# Reviewing an antibody Fv against UPF0122 protein C819_02534

An aspartate, flanked by aromatic residues on a helix, was the most distinctive feature of the site on the bacterial UPF0122 protein C819_02534. The binder was an antibody Fv, numbered sequentially along each chain. All structures and binding outcomes here were computed, and none was measured.

Target sequence: MEKIVEQGFLYDFYGELLTEHQKKIYEDVVYNDYSLTEIARENGISRQGVHDLVRRCNHILLEYENKLHLVERFMKVKENVSQIEKLSENMEITREELAEKVRVLSRQILEEL

Starting design: VH: EVQLQQSGPVLVKPGASVKISCKASGYISRLESFHWVRQSNGKSLEWIGRIAIYISMASYKHNFKDKASLTVDKSSSTAYMELHSLTSEDSAVYYCARLDDDYWGQGTTLTVSS VL: QAVVTQESALTTSPGETVTLTCRSSTGAVDDKYQANWVQEKPDHLFTGLIAGTSKRIPGVPARFSGSLIGDKAALTITGAQTEDEAIYFCALVNYRNNVFGGGTKLTVL

Predicted starting complex, target first:
Amino acid sequence: MEKIVEQGFLYDFYGELLTEHQKKIYEDVVYNDYSLTEIARENGISRQGVHDLVRRCNHILLEYENKLHLVERFMKVKENVSQIEKLSENMEITREELAEKVRVLSRQILEEL
Amino acid sequence: EVQLQQSGPVLVKPGASVKISCKASGYISRLESFHWVRQSNGKSLEWIGRIAIYISMASYKHNFKDKASLTVDKSSSTAYMELHSLTSEDSAVYYCARLDDDYWGQGTTLTVSS
Amino acid sequence: QAVVTQESALTTSPGETVTLTCRSSTGAVDDKYQANWVQEKPDHLFTGLIAGTSKRIPGVPARFSGSLIGDKAALTITGAQTEDEAIYFCALVNYRNNVFGGGTKLTVL
Repeated sequence: MEKIVEQGFLYDFYGELLTEHQKKIYEDVVYNDYSLTEIARENGISRQGVHDLVRRCNHILLEYENKLHLVERFMKVKENVSQIEKLSENMEITREELAEKVRVLSRQILEEL
Repeated sequence: EVQLQQSGPVLVKPGASVKISCKASGYISRLESFHWVRQSNGKSLEWIGRIAIYISMASYKHNFKDKASLTVDKSSSTAYMELHSLTSEDSAVYYCARLDDDYWGQGTTLTVSS
Repeated sequence: QAVVTQESALTTSPGETVTLTCRSSTGAVDDKYQANWVQEKPDHLFTGLIAGTSKRIPGVPARFSGSLIGDKAALTITGAQTEDEAIYFCALVNYRNNVFGGGTKLTVL
């Protein structure tokens, strides 16, 4: 999975646990491409302070994932559901093969809940 | 294959609000996010925002955050964009898209006319 | 804020290979963005061609390919056909922000 996508999921799942101040600066730096100088000036802090805030936010997001594993579980469920959808489009397998593969994938999804 | 079906064209007066829908096919669509984009007067495309269906969370380009409101109905895999306080400058074709997979809806033409 | 630059127009002939490019003002495409390519035909018909810089969308003809050339994203049409005459937009995607180029008008004579 691409680093950009992983970072996006981390922020999707855990970003609301950051303060509003942290979210605003994090998004300005990471997603909106504002310069550190602009952000530092607007917030009355140093450029190093902006950099340190973003780095701390990244550590917070990863710490939540290391404890909760929501992104990891979501990605496993997503892969299993994708395989089920592909099976439903495969016209070359028997009904019995389809039933067995769906049964296995459904069990794997349940293991992540 | 993913299909994105948008609601039909809309003609409204200035000051009105409008809600555009985008329905996704396939079960996997509930696990993705939807983007909204507009094209006015044959110009370049403008990204408006996205909504992550799986957690019902929206984010917006700065200049659209007071113009657009994004919501989703998870049970029907339908994303919605409400546009507020319309002016003639909002006349455009509006698209929903899954930019991770580059699938695009057919577009919804919005005409704001006095 | 990023500015995305594309050629304004290119002309090719049937059977020729043509390459369209997409450049960001703020960084290398693969470091901060992935590139999507979308084709616009008359009546605002948008068809996605490439996502994730190089992944061809199912159903898109094999003559379309996406790649990186240096710090730029590129769309290559190998063996252009007359129906490929269209406007091609590049989108640079970073998950929570998308920046579109101005589009390249491809003429196939």

The aspartate, target D12, initially formed salt bridges with heavy-chain R50 and light-chain R96. The heavy chain also reached the target helix carrying F74, K78 and V81, while the light chain met target Y31 and D33. Each mutant was built from the best design so far, the incumbent, and compared with it.

## Heavy-chain L31→I

Heavy-chain L31, in CDR-H1, packed against target F74, K78 and V81. Given L31→I, the model expected binding that was essentially unaltered, and the incumbent stayed. The isoleucine made no lasting contact, but heavy-chain Y27 reached target E89, and the heavy-chain S29 backbone hydrogen-bonded to target K78. These gains may have offset the lost packing.

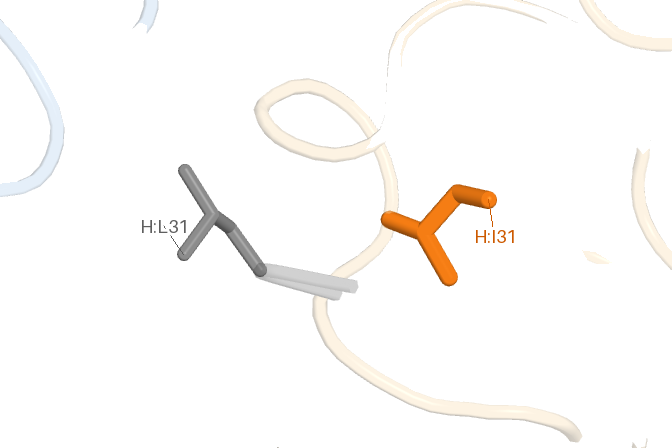
Heavy-chain L31→I, with the old side chain gray and the new one orange; target residues, blue in these close-ups, are too distant to be drawn. In every panel, a dashed line is a polar contact in that particular model; the discussion ignores those that don't recur across predictions.

## Heavy-chain Y54→F

Heavy-chain Y54, in CDR-H2, lay against target F9, D12, F13 and F74 and hydrogen-bonded to D12. Predicted affinity after Y54→F was reduced. The phenylalanine kept only F74, although heavy-chain I55 picked up target F13. The missing hydroxyl had probably both bonded to the aspartate and held the ring among the target's aromatics.

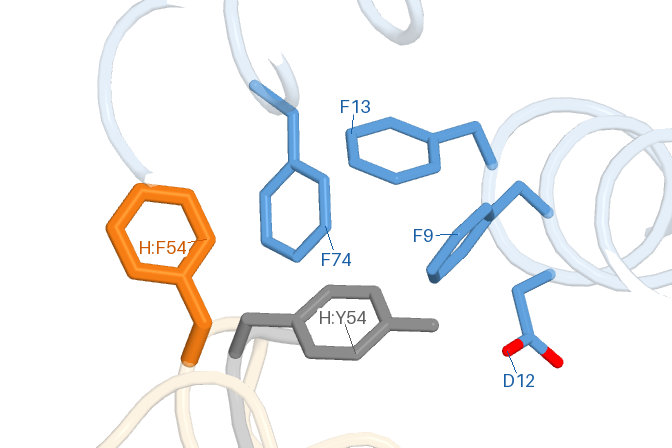
Heavy-chain Y54→F with target F9, D12, F13 and F74.

## Light-chain N94→V

Light-chain N94, in CDR-L3, hydrogen-bonded to the backbone of target Y31. Put simply, N94→V was predicted to make the binder stick far less tightly. No reliable binding arrangement emerged. Valine has no polar group to offer a backbone, and its branching may also have strained the loop.

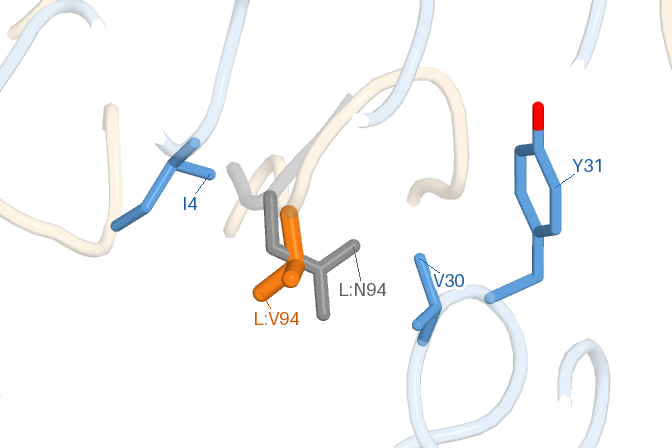
Light-chain N94→V with target I4, V30 and Y31.

## Light-chain Q34→F

Light-chain Q34, in CDR-L1, only grazed target E2 and I4. With Q34→F, the model expected improved binding, and this mutant became the incumbent. The phenylalanine packed against target M1 and I4. A large nonpolar ring probably suited these greasy side chains better than an amide, enough to outweigh light-chain Y95 losing target G8 and F9.

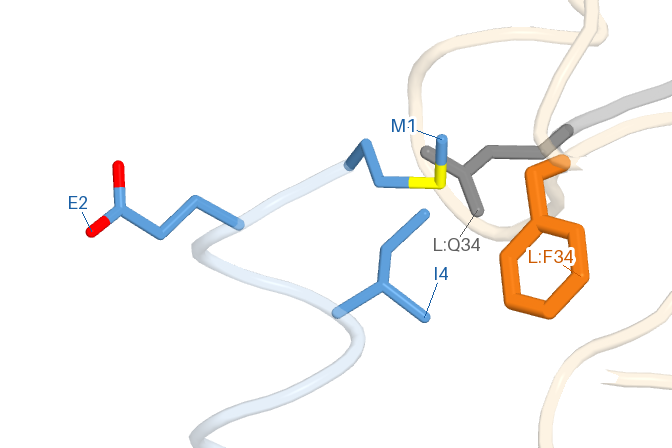
Light-chain Q34→F with target M1, E2 and I4.

## Heavy-chain A52→R

Heavy-chain A52, in CDR-H2, made only glancing contact with target D12. Computed affinity after A52→R was greatly reduced, and the complex could not be modelled with confidence. Arginine complements aspartate in charge, but D12 already had arginine partners, and the long side chain may have crowded its neighbours.

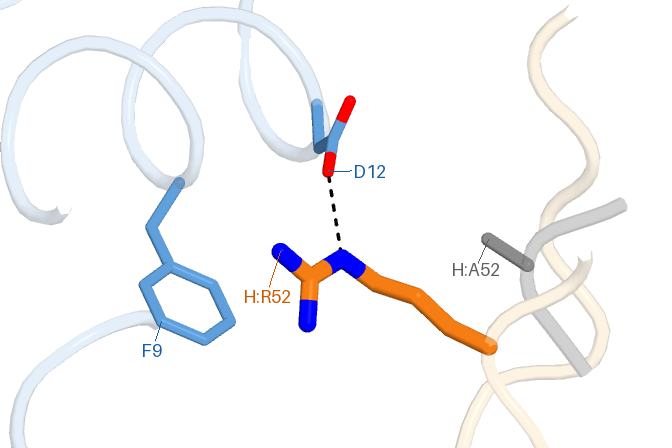
Heavy-chain A52→R with target F9 and D12.

## Heavy-chain R30→I

Heavy-chain R30, in CDR-H1, had no persistent contact with the target. R30→I was predicted to make the binder stick less tightly. The isoleucine made no lasting contact either, while the heavy-chain I28 backbone lost a hydrogen bond to target E85. An effect on loop shape was possible, but the contacts gave no direct explanation.

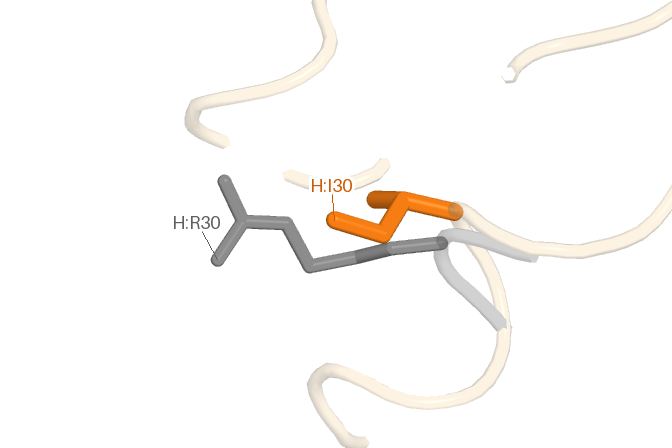
Heavy-chain R30→I, with no target residue near enough to be drawn.

## Heavy-chain A52→R and light-chain N97→I

Heavy-chain A52 sat at the edge of target D12, while light-chain N97, in CDR-L3, packed against target Y31 and hydrogen-bonded to its backbone. Given both substitutions, the model expected sharply diminished binding and settled on no convincing complex. A52→R had done as much alone, so this said little about N97→I.

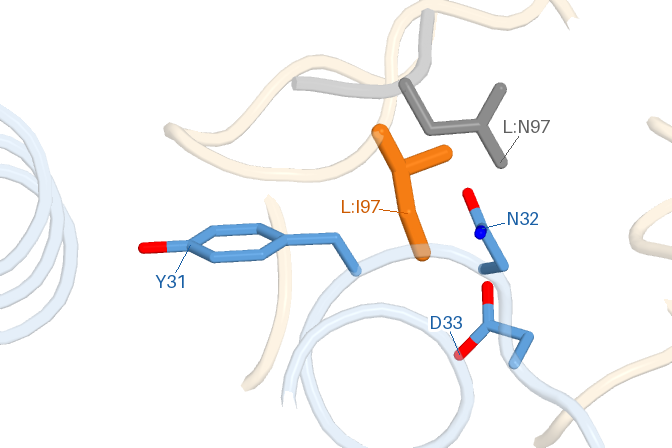
Light-chain N97→I, laid onto the earlier design's pose, with target Y31, N32 and D33.

## Light-chain N97→I

Here light-chain N97, with its packing and backbone bond to target Y31, was replaced alone. Modelled affinity after N97→I was reduced. The isoleucine still leaned on Y31 but could not hydrogen-bond, and light-chain N94 lost its own bond to that backbone. The asparagines appeared to work together in a way that nonpolar packing could not replace.

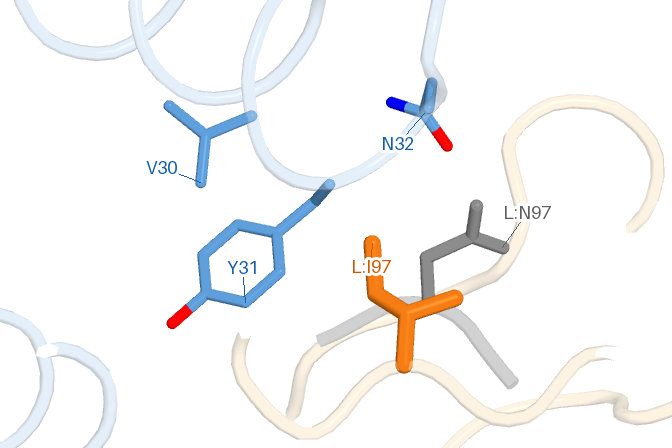
Light-chain N97→I with target V30, Y31 and N32.

## Heavy-chain I28→T and A52→R

Heavy-chain I28, in CDR-H1, rested on target S82 and E85, with its backbone hydrogen-bonded to E85; heavy-chain A52 skimmed target D12. Together, I28→T and A52→R were predicted to make the binder stick much less tightly. No dependable placement was found. The arginine could have accounted for this, leaving the threonine's effect unknown.

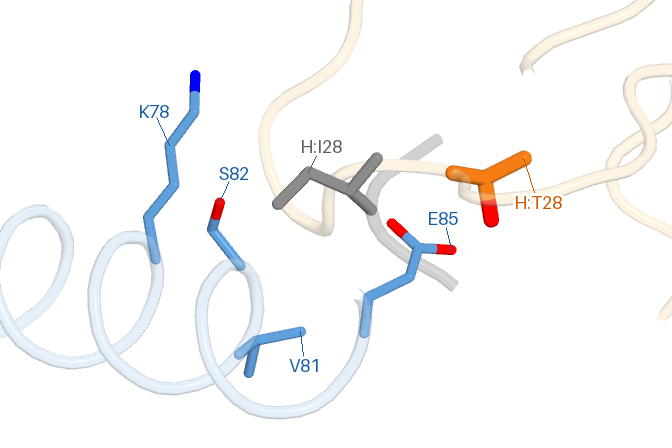
Heavy-chain I28→T, laid onto the earlier design's pose, with target K78, V81, S82 and E85.

## Heavy-chain L31→I and A52→R

Heavy-chain L31 covered target F74, K78 and V81, and heavy-chain A52 just brushed target D12. Given L31→I and A52→R, the model expected greatly diminished binding. The binder shifted, and the isoleucine had no stable contact. The arginine packed against target F9 and D12 and formed a salt bridge with D12, but heavy-chain Y54 lost both residues. The new bridge seemed to come at the tyrosine's expense, consistent with crowding.

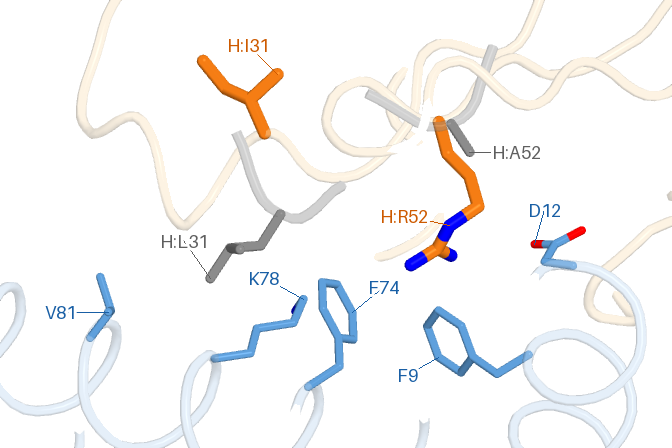
Heavy-chain A52→R and L31→I with target F9, D12, F74, K78 and V81.

## Heavy-chain I28→T and S29→F

Heavy-chain I28 contacted target S82 and E85, while its neighbour S29 had no regular partner on the target. Predicted affinity after I28→T and S29→F was greatly improved, and this mutant became the incumbent, retaining light-chain F34.

The threonine only brushed target V81, S82 and E85, and the phenylalanine made no lasting contact. Elsewhere, light-chain T26 gained a hydrogen bond to target D33, and light-chain F34 exchanged target M1 for E2. These changes did not readily explain so large a gain. CDR-H1 may have adopted a better shape, but neither substitution was tested alone, so neither could take the credit.

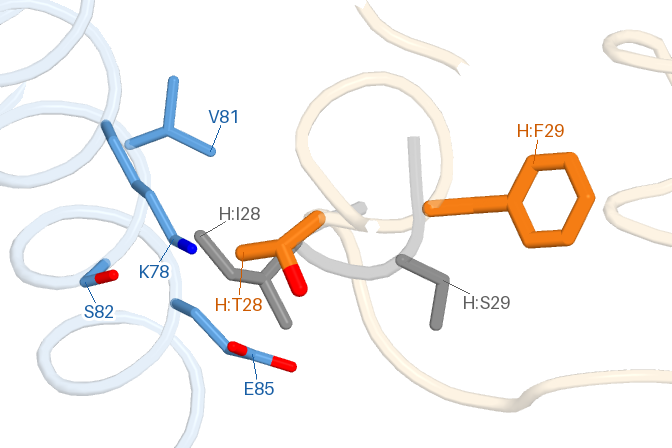
Heavy-chain I28→T and S29→F with target K78, V81, S82 and E85.

## Heavy-chain Y54→R and light-chain Y33→F

Heavy-chain Y54 joined target D12 to the surrounding aromatics in its contacts, while light-chain Y33, in CDR-L1, packed against and hydrogen-bonded to target D33. Put simply, Y54→R with Y33→F was predicted to make the binder stick far less tightly. No trustworthy complex resulted. Each substitution removed a tyrosine bonded to an aspartate, and their effects could not be separated.

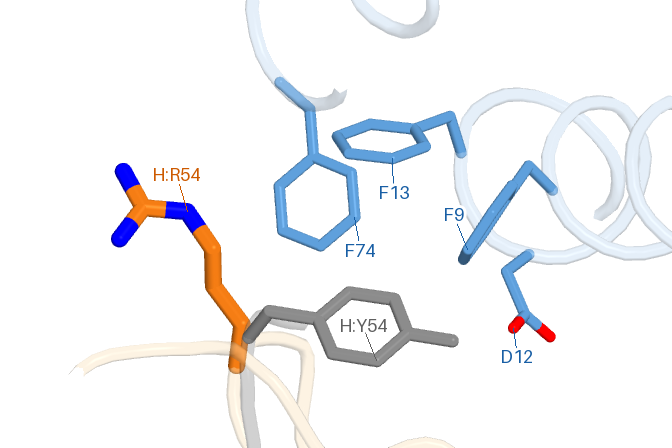
Heavy-chain Y54→R with target F9, D12, F13 and F74.

## Light-chain Y33→E

Light-chain Y33 lay against target D33 and hydrogen-bonded to it. Given Y33→E, the model expected diminished binding. The glutamate put a negative charge beside D33, and light-chain T26 also lost its bond to that residue. Repulsion and lost hydrogen bonding were the likely causes, despite a new salt bridge between light-chain R96 and target E27.

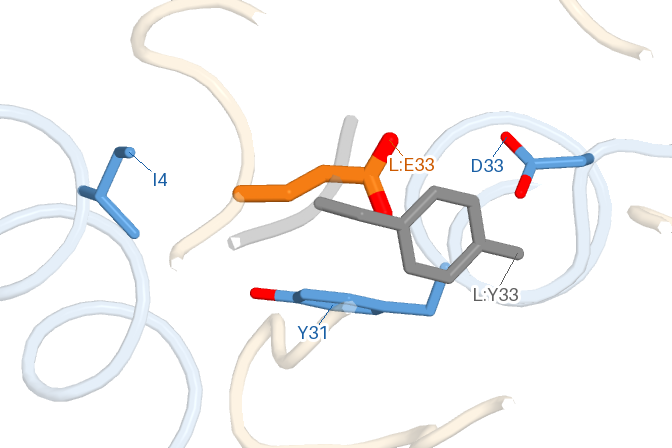
Light-chain Y33→E with target I4, Y31 and D33.

## Heavy-chain Y54→M

Heavy-chain Y54 still hydrogen-bonded to target D12 and nestled against F9, F13 and F74. Computed affinity after Y54→M was greatly reduced. Like phenylalanine, methionine kept only F74, and a hydrogen bond gained between light-chain Y95 and target D12 did not compensate. The position seemed to need both the flat ring and its hydroxyl.

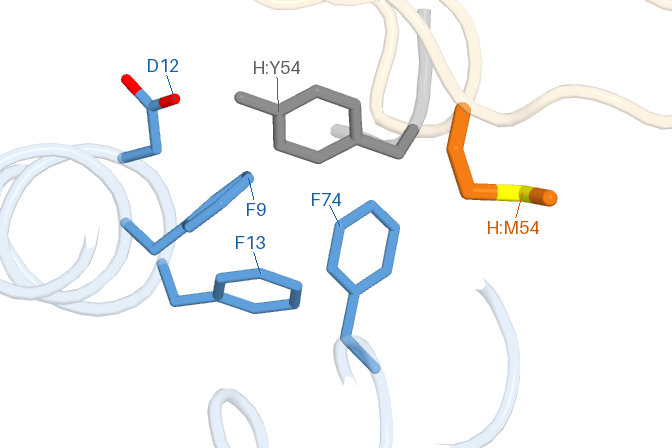
Heavy-chain Y54→M with target F9, D12, F13 and F74.

## Light-chain N94→F and N97→L

Light-chain N94 and N97 both hydrogen-bonded to the backbone of target Y31, and N94 also packed against that residue. N94→F with N97→L was predicted to make the binder stick less tightly. The phenylalanine grazed target V29 and V30, and the leucine met target V30 and D33. Light-chain T26 and K32 lost their polar links to D33. As with the single substitutions, losing backbone bonds was a plausible cause, though each position's share was unresolved.

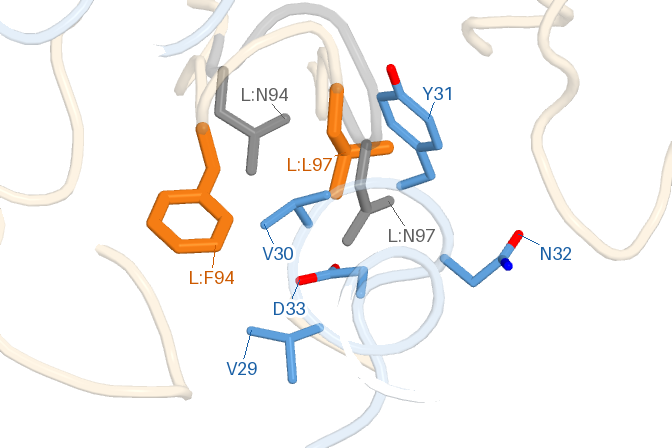
Light-chain N94→F and N97→L with target V29, V30, Y31, N32 and D33.

## Heavy-chain G26→M and L31→E

Heavy-chain G26, in CDR-H1, lightly touched target E85, and heavy-chain L31 sat on target F74, K78 and V81. Given G26→M and L31→E, the model expected much diminished binding. Neither new residue held a contact, and the heavy-chain Y27 backbone lost its bond to target E85. Isoleucine had shed the same L31 contacts without penalty, so lost packing seemed an insufficient explanation. A charge near nonpolar surface, or the loss of a flexible glycine, could have been responsible.

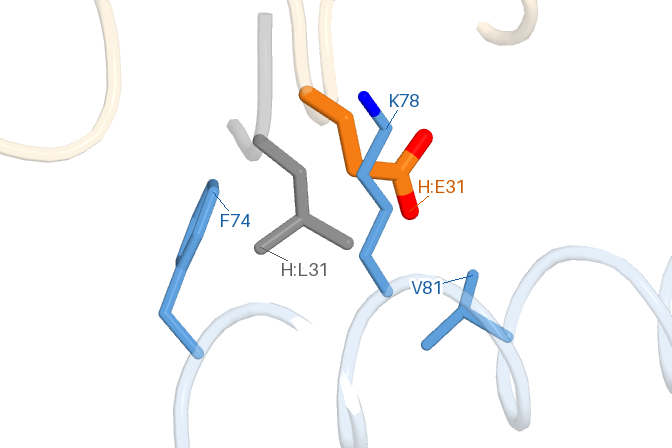
Heavy-chain L31→E with target F74, K78 and V81.

## Light-chain K32→L

Light-chain K32, in CDR-L1, formed a salt bridge with target D33 and a hydrogen bond to the backbone of target V29. Predicted affinity after K32→L was reduced. The binder shifted, the leucine landed on target H51, and light-chain T26 and Y33 lost their hydrogen bonds to D33. Although heavy-chain K61 took up a salt bridge with D33, the original lysine had probably helped hold CDR-L1 in place.

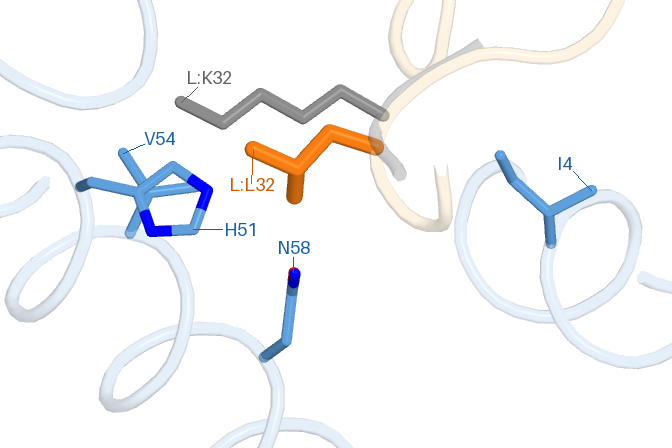
Light-chain K32→L with target I4, H51, V54 and N58.

## What the predictions favored

The best design carried light-chain Q34→F with heavy-chain I28→T and S29→F. It was predicted to bind far better than the start, with a confidently modelled interface.

Final design: VH: EVQLQQSGPVLVKPGASVKISCKASGYTFRLESFHWVRQSNGKSLEWIGRIAIYISMASYKHNFKDKASLTVDKSSSTAYMELHSLTSEDSAVYYCARLDDDYWGQGTTLTVSS VL: QAVVTQESALTTSPGETVTLTCRSSTGAVDDKYFANWVQEKPDHLFTGLIAGTSKRIPGVPARFSGSLIGDKAALTITGAQTEDEAIYFCALVNYRNNVFGGGTKLTVL

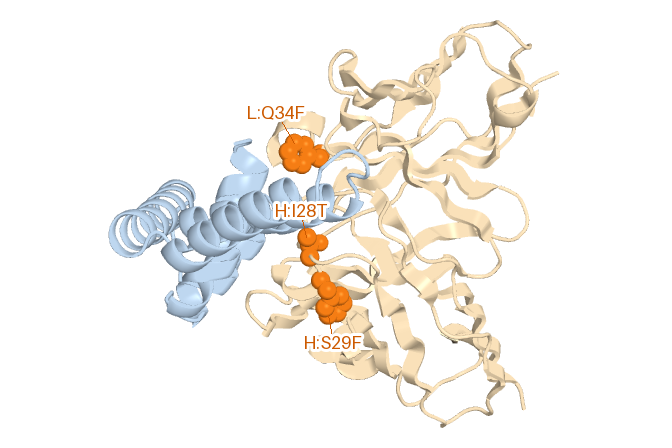
The whole final complex, with the target pale blue, the binder pale orange and the side chains that differ from the start as orange spheres.

Around target D12, the predictions favored tyrosine at heavy-chain 54, bonding to the aspartate while packing against target F9, F13 and F74. Heavy-chain R50 and light-chain R96 supplied salt bridges, although neither was varied. Heavy-chain 52 was better left as alanine: every mutant with arginine there fared far worse.

At target Y31 and D33, they favored polar partners: asparagines at light-chain 94 and 97 for the Y31 backbone, with lysine at light-chain 32 and tyrosine at light-chain 33 for D33. Nonpolar bulk paid off at light-chain 34, where phenylalanine ended up against target E2, I4 and V5.

Along the target helix from F74 to E85, heavy-chain Y27 and L31 provided packing and heavy-chain E32 paired with target K78. Isoleucine was tolerated at heavy-chain 31. The predictions also favored keeping heavy-chain R30 and the T28 and F29 pair, despite their scant direct contact. They argued against crowding target D12, placing an acid beside target D33, or trading the light chain's hydrogen bonds to the target backbone for hydrophobic side chains.